# Side-chain variants of a minibinder against an AraC effector-binding domain

The binding site on this bacterial AraC effector-binding domain-containing protein combines aromatic and aliphatic side chains with polar and charged ones. A binder must cover the nonpolar surface while compensating any polar groups that it cuts off from water. All structures and outcomes here are computed predictions, and none has been tested experimentally.

Target sequence: MSHAATTPSPALQLEPPRFENGQPLLVSGLRSRYTTETMNNIPAQWQRFAPYIGKIAGQVGRTAYGICWQARDGAGIEYLSGVEVSGFAGLPGEFTVVSVPAQRYVVFPHSRHVSRMYETCDAISKWFSASGYQYAGDDDETPAFFERYSEEFDPCTGMGGMEVWVPIKS

Starting binder, 82 residues: MEEEVLESYRKEETGNYVTLSRRGDRFIVRSRINDVDEEYELESEYIARLYYLALKVMAEIGRFLPPLITVVYFVEMFLLPR

Modelled complex:
Amino acid sequence: MSHAATTPSPALQLEPPRFENGQPLLVSGLRSRYTTETMNNIPAQWQRFAPYIGKIAGQVGRTAYGICWQARDGAGIEYLSGVEVSGFAGLPGEFTVVSVPAQRYVVFPHSRHVSRMYETCDAISKWFSASGYQYAGDDDETPAFFERYSEEFDPCTGMGGMEVWVPIKS
Amino acid sequence: MEEEVLESYRKEETGNYVTLSRRGDRFIVRSRINDVDEEYELESEYIARLYYLALKVMAEIGRFLPPLITVVYFVEMFLLPR
């Protein structure tokens, strides 16, 4: 079906997304529950976690993950800052390990400054409305979404290496 | 339209700063961190205040942190009308 893009005067055009059949992952790091009143503490969680990257037993690569779930009681979210690991041995005592199941994702690259991520997330919402794909996040063990930060992300400039992975139904 | 500053922060040692303002029914967050200037205009005061607080941490430490902005938007996508 061809639907002409009805473009209101847009501030942002998404880069073309890609589709991935995501393989199971083990991810370990710091995990906390946040409400609408405490989400402002997520940056502090990353500040505590970031120095561990490259120093974690069993760490696979240097990609960092920010993984979000709705809290089971419906009162907020749970959010994990972590890296992929090969197993449980030798992890810091304060780390949680989560299993991210095999899942299909639509993947949105973000090539602008990290502080402009709002524009990308807004465009993702509009993309879903027009796309015909069905959101599959936060179902059983599937995350609501996750952020993926490759080693190319530069915290001094806020540029590079950023993707948003959003679960979709097959 | 007249702009009203609601919150501001400056790290004196570096000159990094962030401000939160209102202009009409919109909220503006401006920052200068590590000589990178950015400006964001948002409809939701709640989201704008989360942006401000996240950028304040980044201005304080002089580094960009990867995670909060996507979480903030996805909370809005699932919890607030668009």

Each variant is compared with the parent sequence, meaning the best design up to that point. Mutations are always in the binder.

## Y46T

Binder Tyr46, in the first helix, hydrogen-bonds to the backbone of target Thr36. With threonine, predicted binding is essentially unchanged, and the parent sequence stays. Thr46 makes no persistent target contact, which suggests that the hydrogen bond is dispensable.

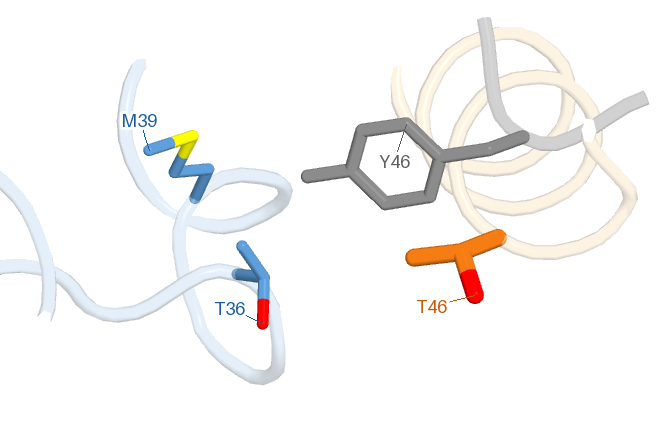
Y46T is shown with the old side chain in gray, the new one in orange, and target Thr36 and Met39 in blue. These views use one predicted model apiece and draw its polar contacts as dashes; the discussion ignores those that don't recur across predictions.

## F64K+F78L

Binder Phe64, in the loop between the helices, lies against target His113, Val114 and Pro155 through Gly158, and forms a backbone hydrogen bond with Pro155. Binder Phe78, in the second helix, touches target Tyr135. The double mutant comes out far behind in the prediction and is discarded. It has no reliably modelled binding position. Burying a charge in place of a ring is a plausible cause, although this variant cannot separate the mutations.

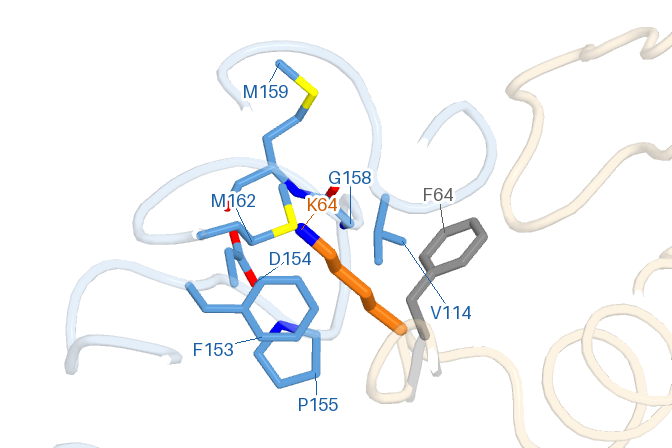
F64K is overlaid on the parent's pose, near target Val114, Phe153, Pro155 and Gly158.

## E41W

Binder Glu41, on the fourth strand, has no lasting contact with the target. Tryptophan comes out level in the prediction and is not kept. It only grazes target Thr6 and Tyr118, probably burying too little surface to matter. A new hydrogen bond from binder Tyr51 to the backbone of target Arg116 brings no evident benefit.

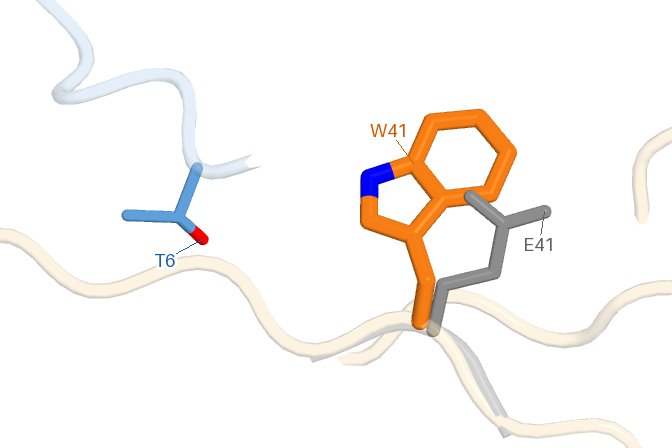
E41W is shown beside target Thr6.

## R82N

The binder's terminal Arg82 also lacks a stable partner on the target. Asparagine is predicted to bind about equally well, so the parent sequence stands. Asn82 likewise makes no regular contact, which may explain the tolerance, although some contacts elsewhere lapse.

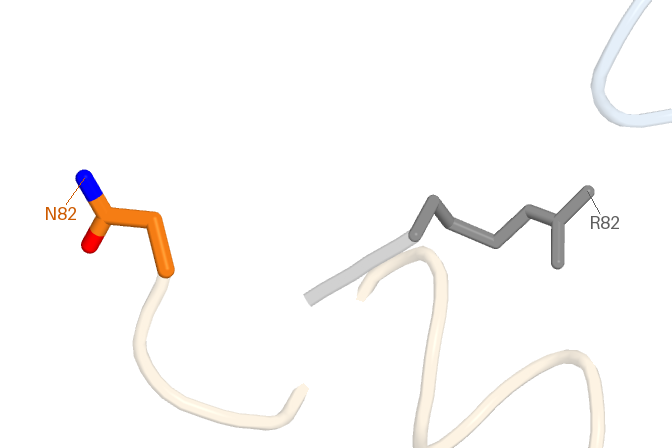
R82N is shown with the old binder overlaid on the new pose and no target residue near enough to draw.

## F74Q

Binder Phe74 extends from the second helix to target Cys121, Phe145, Val164 and Val166. Glutamine is predicted to impair binding and is rejected. The resulting complex is uncertain, but an amide would probably lose its water here without finding hydrogen-bond partners.

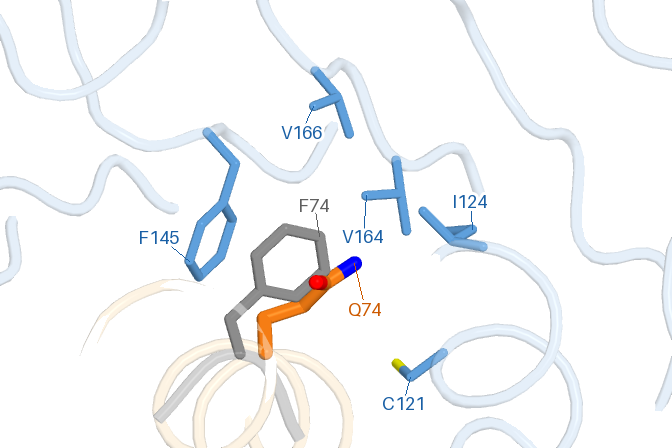
F74Q is shown among target Cys121, Ile124, Phe145, Val164 and Val166.

## F74H

Histidine replaces the same Phe74, keeping a ring at the position that faces target Phe145 and its nonpolar neighbors. Predicted binding is weaker, and phenylalanine stays. No dependable contacts can be read from the model. Together with F74Q, this suggests that the pocket needs hydrophobic bulk that a smaller, polar ring cannot supply.

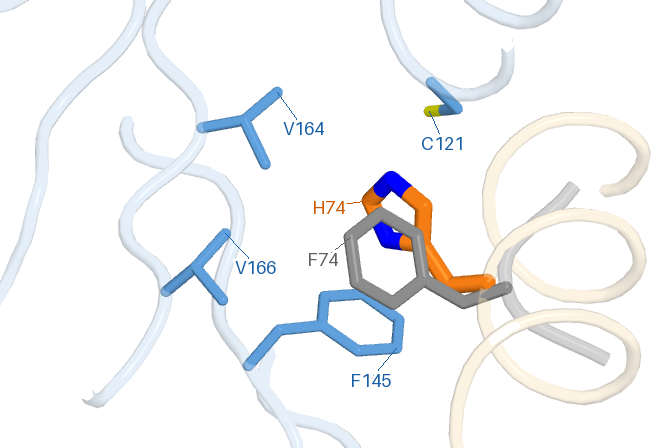
F74H is shown with target Cys121, Phe145, Val164 and Val166.

## P67F

Binder Pro67, just before the second helix, rests against target Trp46 and Tyr79. Phenylalanine leaves expected affinity about the same and is not adopted. It meets target Val114 and Tyr149 instead, and its backbone hydrogen-bonds to Tyr149. The new contacts appear to offset the lost ones.

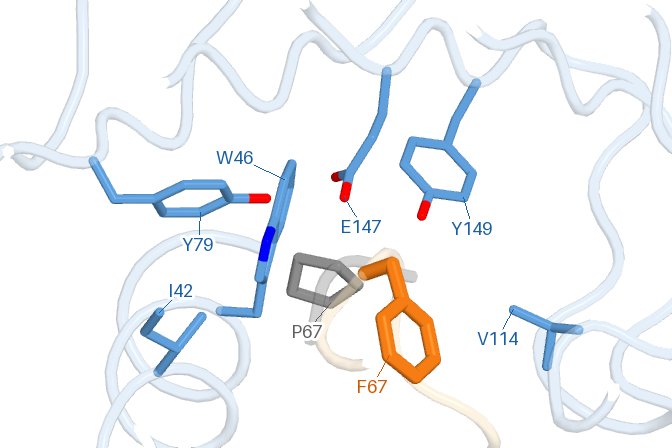
P67F is shown near target Trp46, Tyr79, Val114 and Tyr149.

## I69R

Binder Ile69, in the second helix, only brushes target Val114, Ser115, Met117 and Tyr118. The arginine variant is predicted to bind far more weakly and is dropped. Its placement on the target is unresolved. Despite isoleucine's light contacts, this position may be too enclosed for a long, charged side chain.

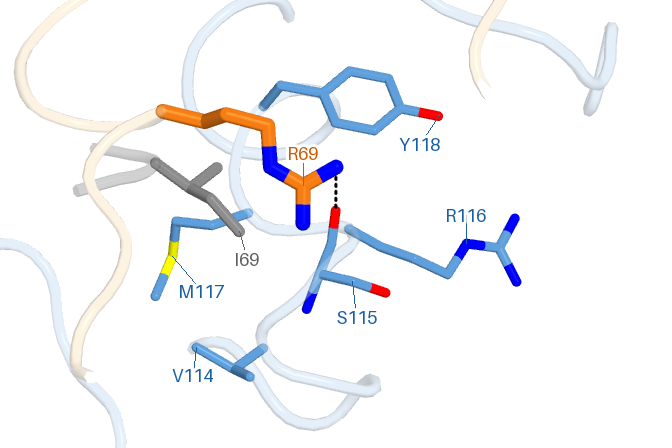
I69R is shown alongside target Val114 through Tyr118.

## Y40H

Binder Tyr40, on the fourth strand, touches and hydrogen-bonds to target Ser115. Histidine is predicted to improve binding, and Y40H enters the parent sequence. His40 hydrogen-bonds to target Ser115 and Tyr118 and lies against both, as well as Arg116. The backbone of binder Glu39 also gains a hydrogen bond to target Arg116, while that of binder Pro66 loses its bond to target Tyr149. The compact imidazole, which can both donate and accept hydrogen bonds, may let the strand settle closer to this polar patch.

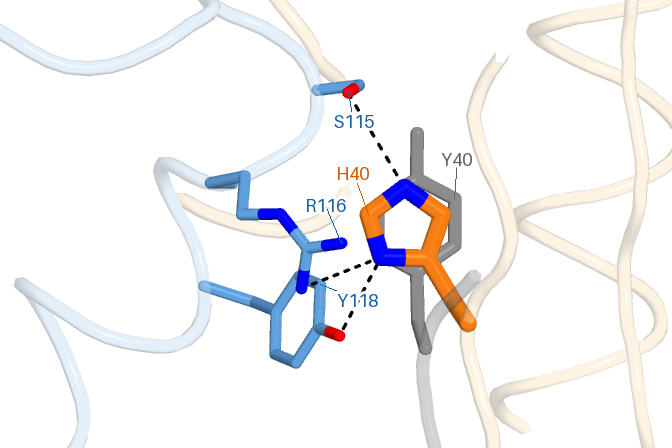
Y40H is shown with target Ser115, Arg116 and Tyr118.

## L42M

Binder Leu42, farther along that strand, leans on target Tyr118. Methionine makes no appreciable difference to predicted binding, so leucine remains. Met42 touches the same ring, suggesting that either nonpolar side chain serves.

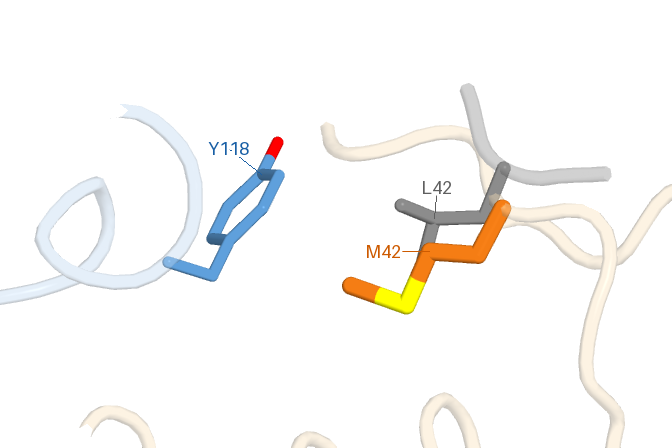
L42M is shown next to target Tyr118.

## H40W

Tryptophan replaces binder His40, the hydrogen-bond partner of target Ser115 and Tyr118. The mutation is expected to reduce affinity, and histidine is retained. Trp40 still touches both residues but hydrogen-bonds to neither, and the bond between binder Glu39 and target Arg116 disappears. Since histidine also outperforms tyrosine in the prediction, compact polar fit seems to matter more here than ring area.

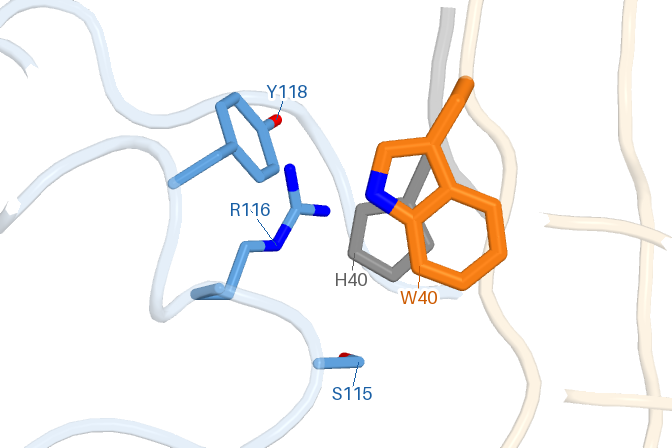
H40W is shown against target Ser115, Arg116 and Tyr118.

## F64I

Isoleucine replaces binder Phe64, whose ring spans target His113, Val114 and the Pro155 loop. Predicted binding is much weaker, and the parent sequence is kept. The model yields no trustworthy arrangement of the complex. Hydrophobicity alone seems insufficient, perhaps because a short, branched side chain cannot cover the same surface as a flat ring. Losing this ring could also account for the F64K+F78L result.

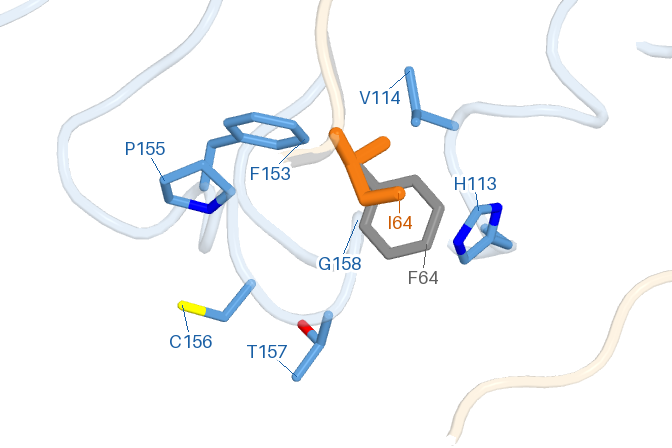
F64I is shown with target His113, Val114, Phe153 and Pro155 through Gly158.

## L68S

Binder Leu68 begins the second helix and, in the current parent sequence, contacts target Asn40 and Pro43. Serine comes out ahead in the prediction and is carried forward with Y40H. Ser68 touches target Ile42 instead. This shift does not explain the gain, although a small polar residue may ease crowding or suit the start of a helix.

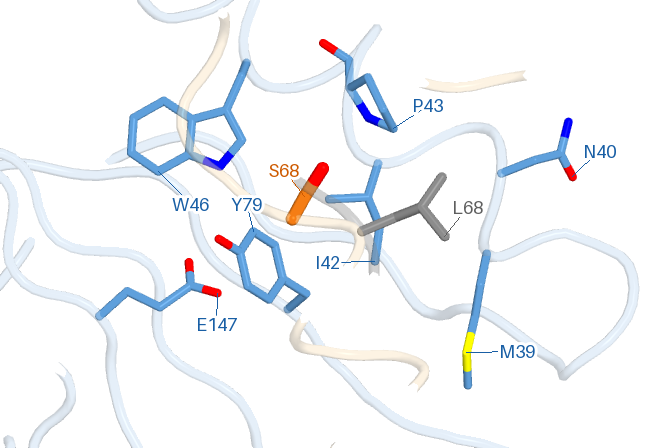
L68S is shown near target Met39, Asn40, Ile42 and Pro43.

## Y51L

Binder Tyr51, in the first helix, now touches target Ser115 and Tyr118 and hydrogen-bonds to the Ser115 backbone. The leucine variant is predicted to bind more tightly and becomes the parent sequence. Leu51 only skims those residues. Elsewhere, binder Thr70 gains contact with target Phe145 and Glu147, and binder Val71 with target Met39. Other interactions lapse, including a hydrogen bond between binder His40 and target Arg116. The smaller side chain may act indirectly, letting the second helix seat better.

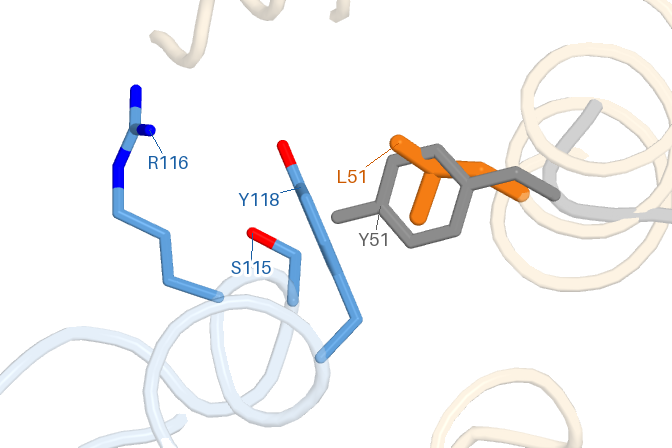
Y51L is shown beside target Ser115, Arg116 and Tyr118.

## A54D+M77R

Binder Ala54, in the first helix, makes marginal contact with target Pro43, while binder Met77, in the second, rests on target Ser125. Together the mutations are expected to enhance affinity, and both are kept. Asp54 remains at the fringe of Pro43, whereas Arg77 preserves the Ser125 contact and adds a salt bridge to target Asp122. That charge pairing is a plausible source of the gain, but neighboring contacts also shift and neither mutation is tested alone.

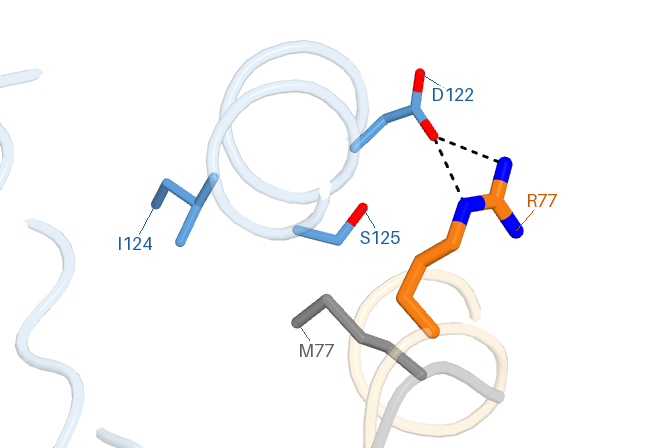
M77R is shown with target Asp122, Ile124 and Ser125.

## The resulting design

The best design carries Y40H+Y51L+A54D+L68S+M77R. It comes out far ahead of the starting binder in the prediction, and its interface is modelled with confidence.

Final sequence: MEEEVLESYRKEETGNYVTLSRRGDRFIVRSRINDVDEEHELESEYIARLLYLDLKVMAEIGRFLPPSITVVYFVERFLLPR

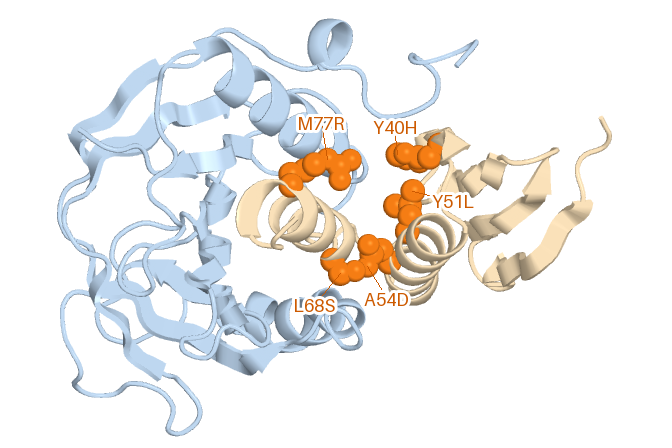
The final complex is shown with the target in pale blue, the binder in pale orange, and side chains that differ from the start as orange spheres.

## What the predictions favor at this site

The predictions favor phenylalanine at binder positions 64 and 74, the first against target Val114 and the Pro155 loop, the second in the pocket around target Cys121, Phe145 and Val166. Beside these anchors, they favor a compact hydrogen-bonding histidine at position 40, facing target Ser115 and Tyr118, and nonpolar isoleucine over arginine at 69. Smaller residues are preferred at 51 and 68, where leucine and serine replace tyrosine and leucine. Arginine at 77, opposite target Asp122, is supported only in combination with aspartate at 54.

Binder positions 41, 42, 46, 67 and 82 tolerate the substitutions examined, with no predicted gain. The changes to avoid, according to the predictions, are removing the ring at 64, placing polar groups at 74, introducing a long charged side chain at 69, and trading the hydrogen bonds at 40 for bulk.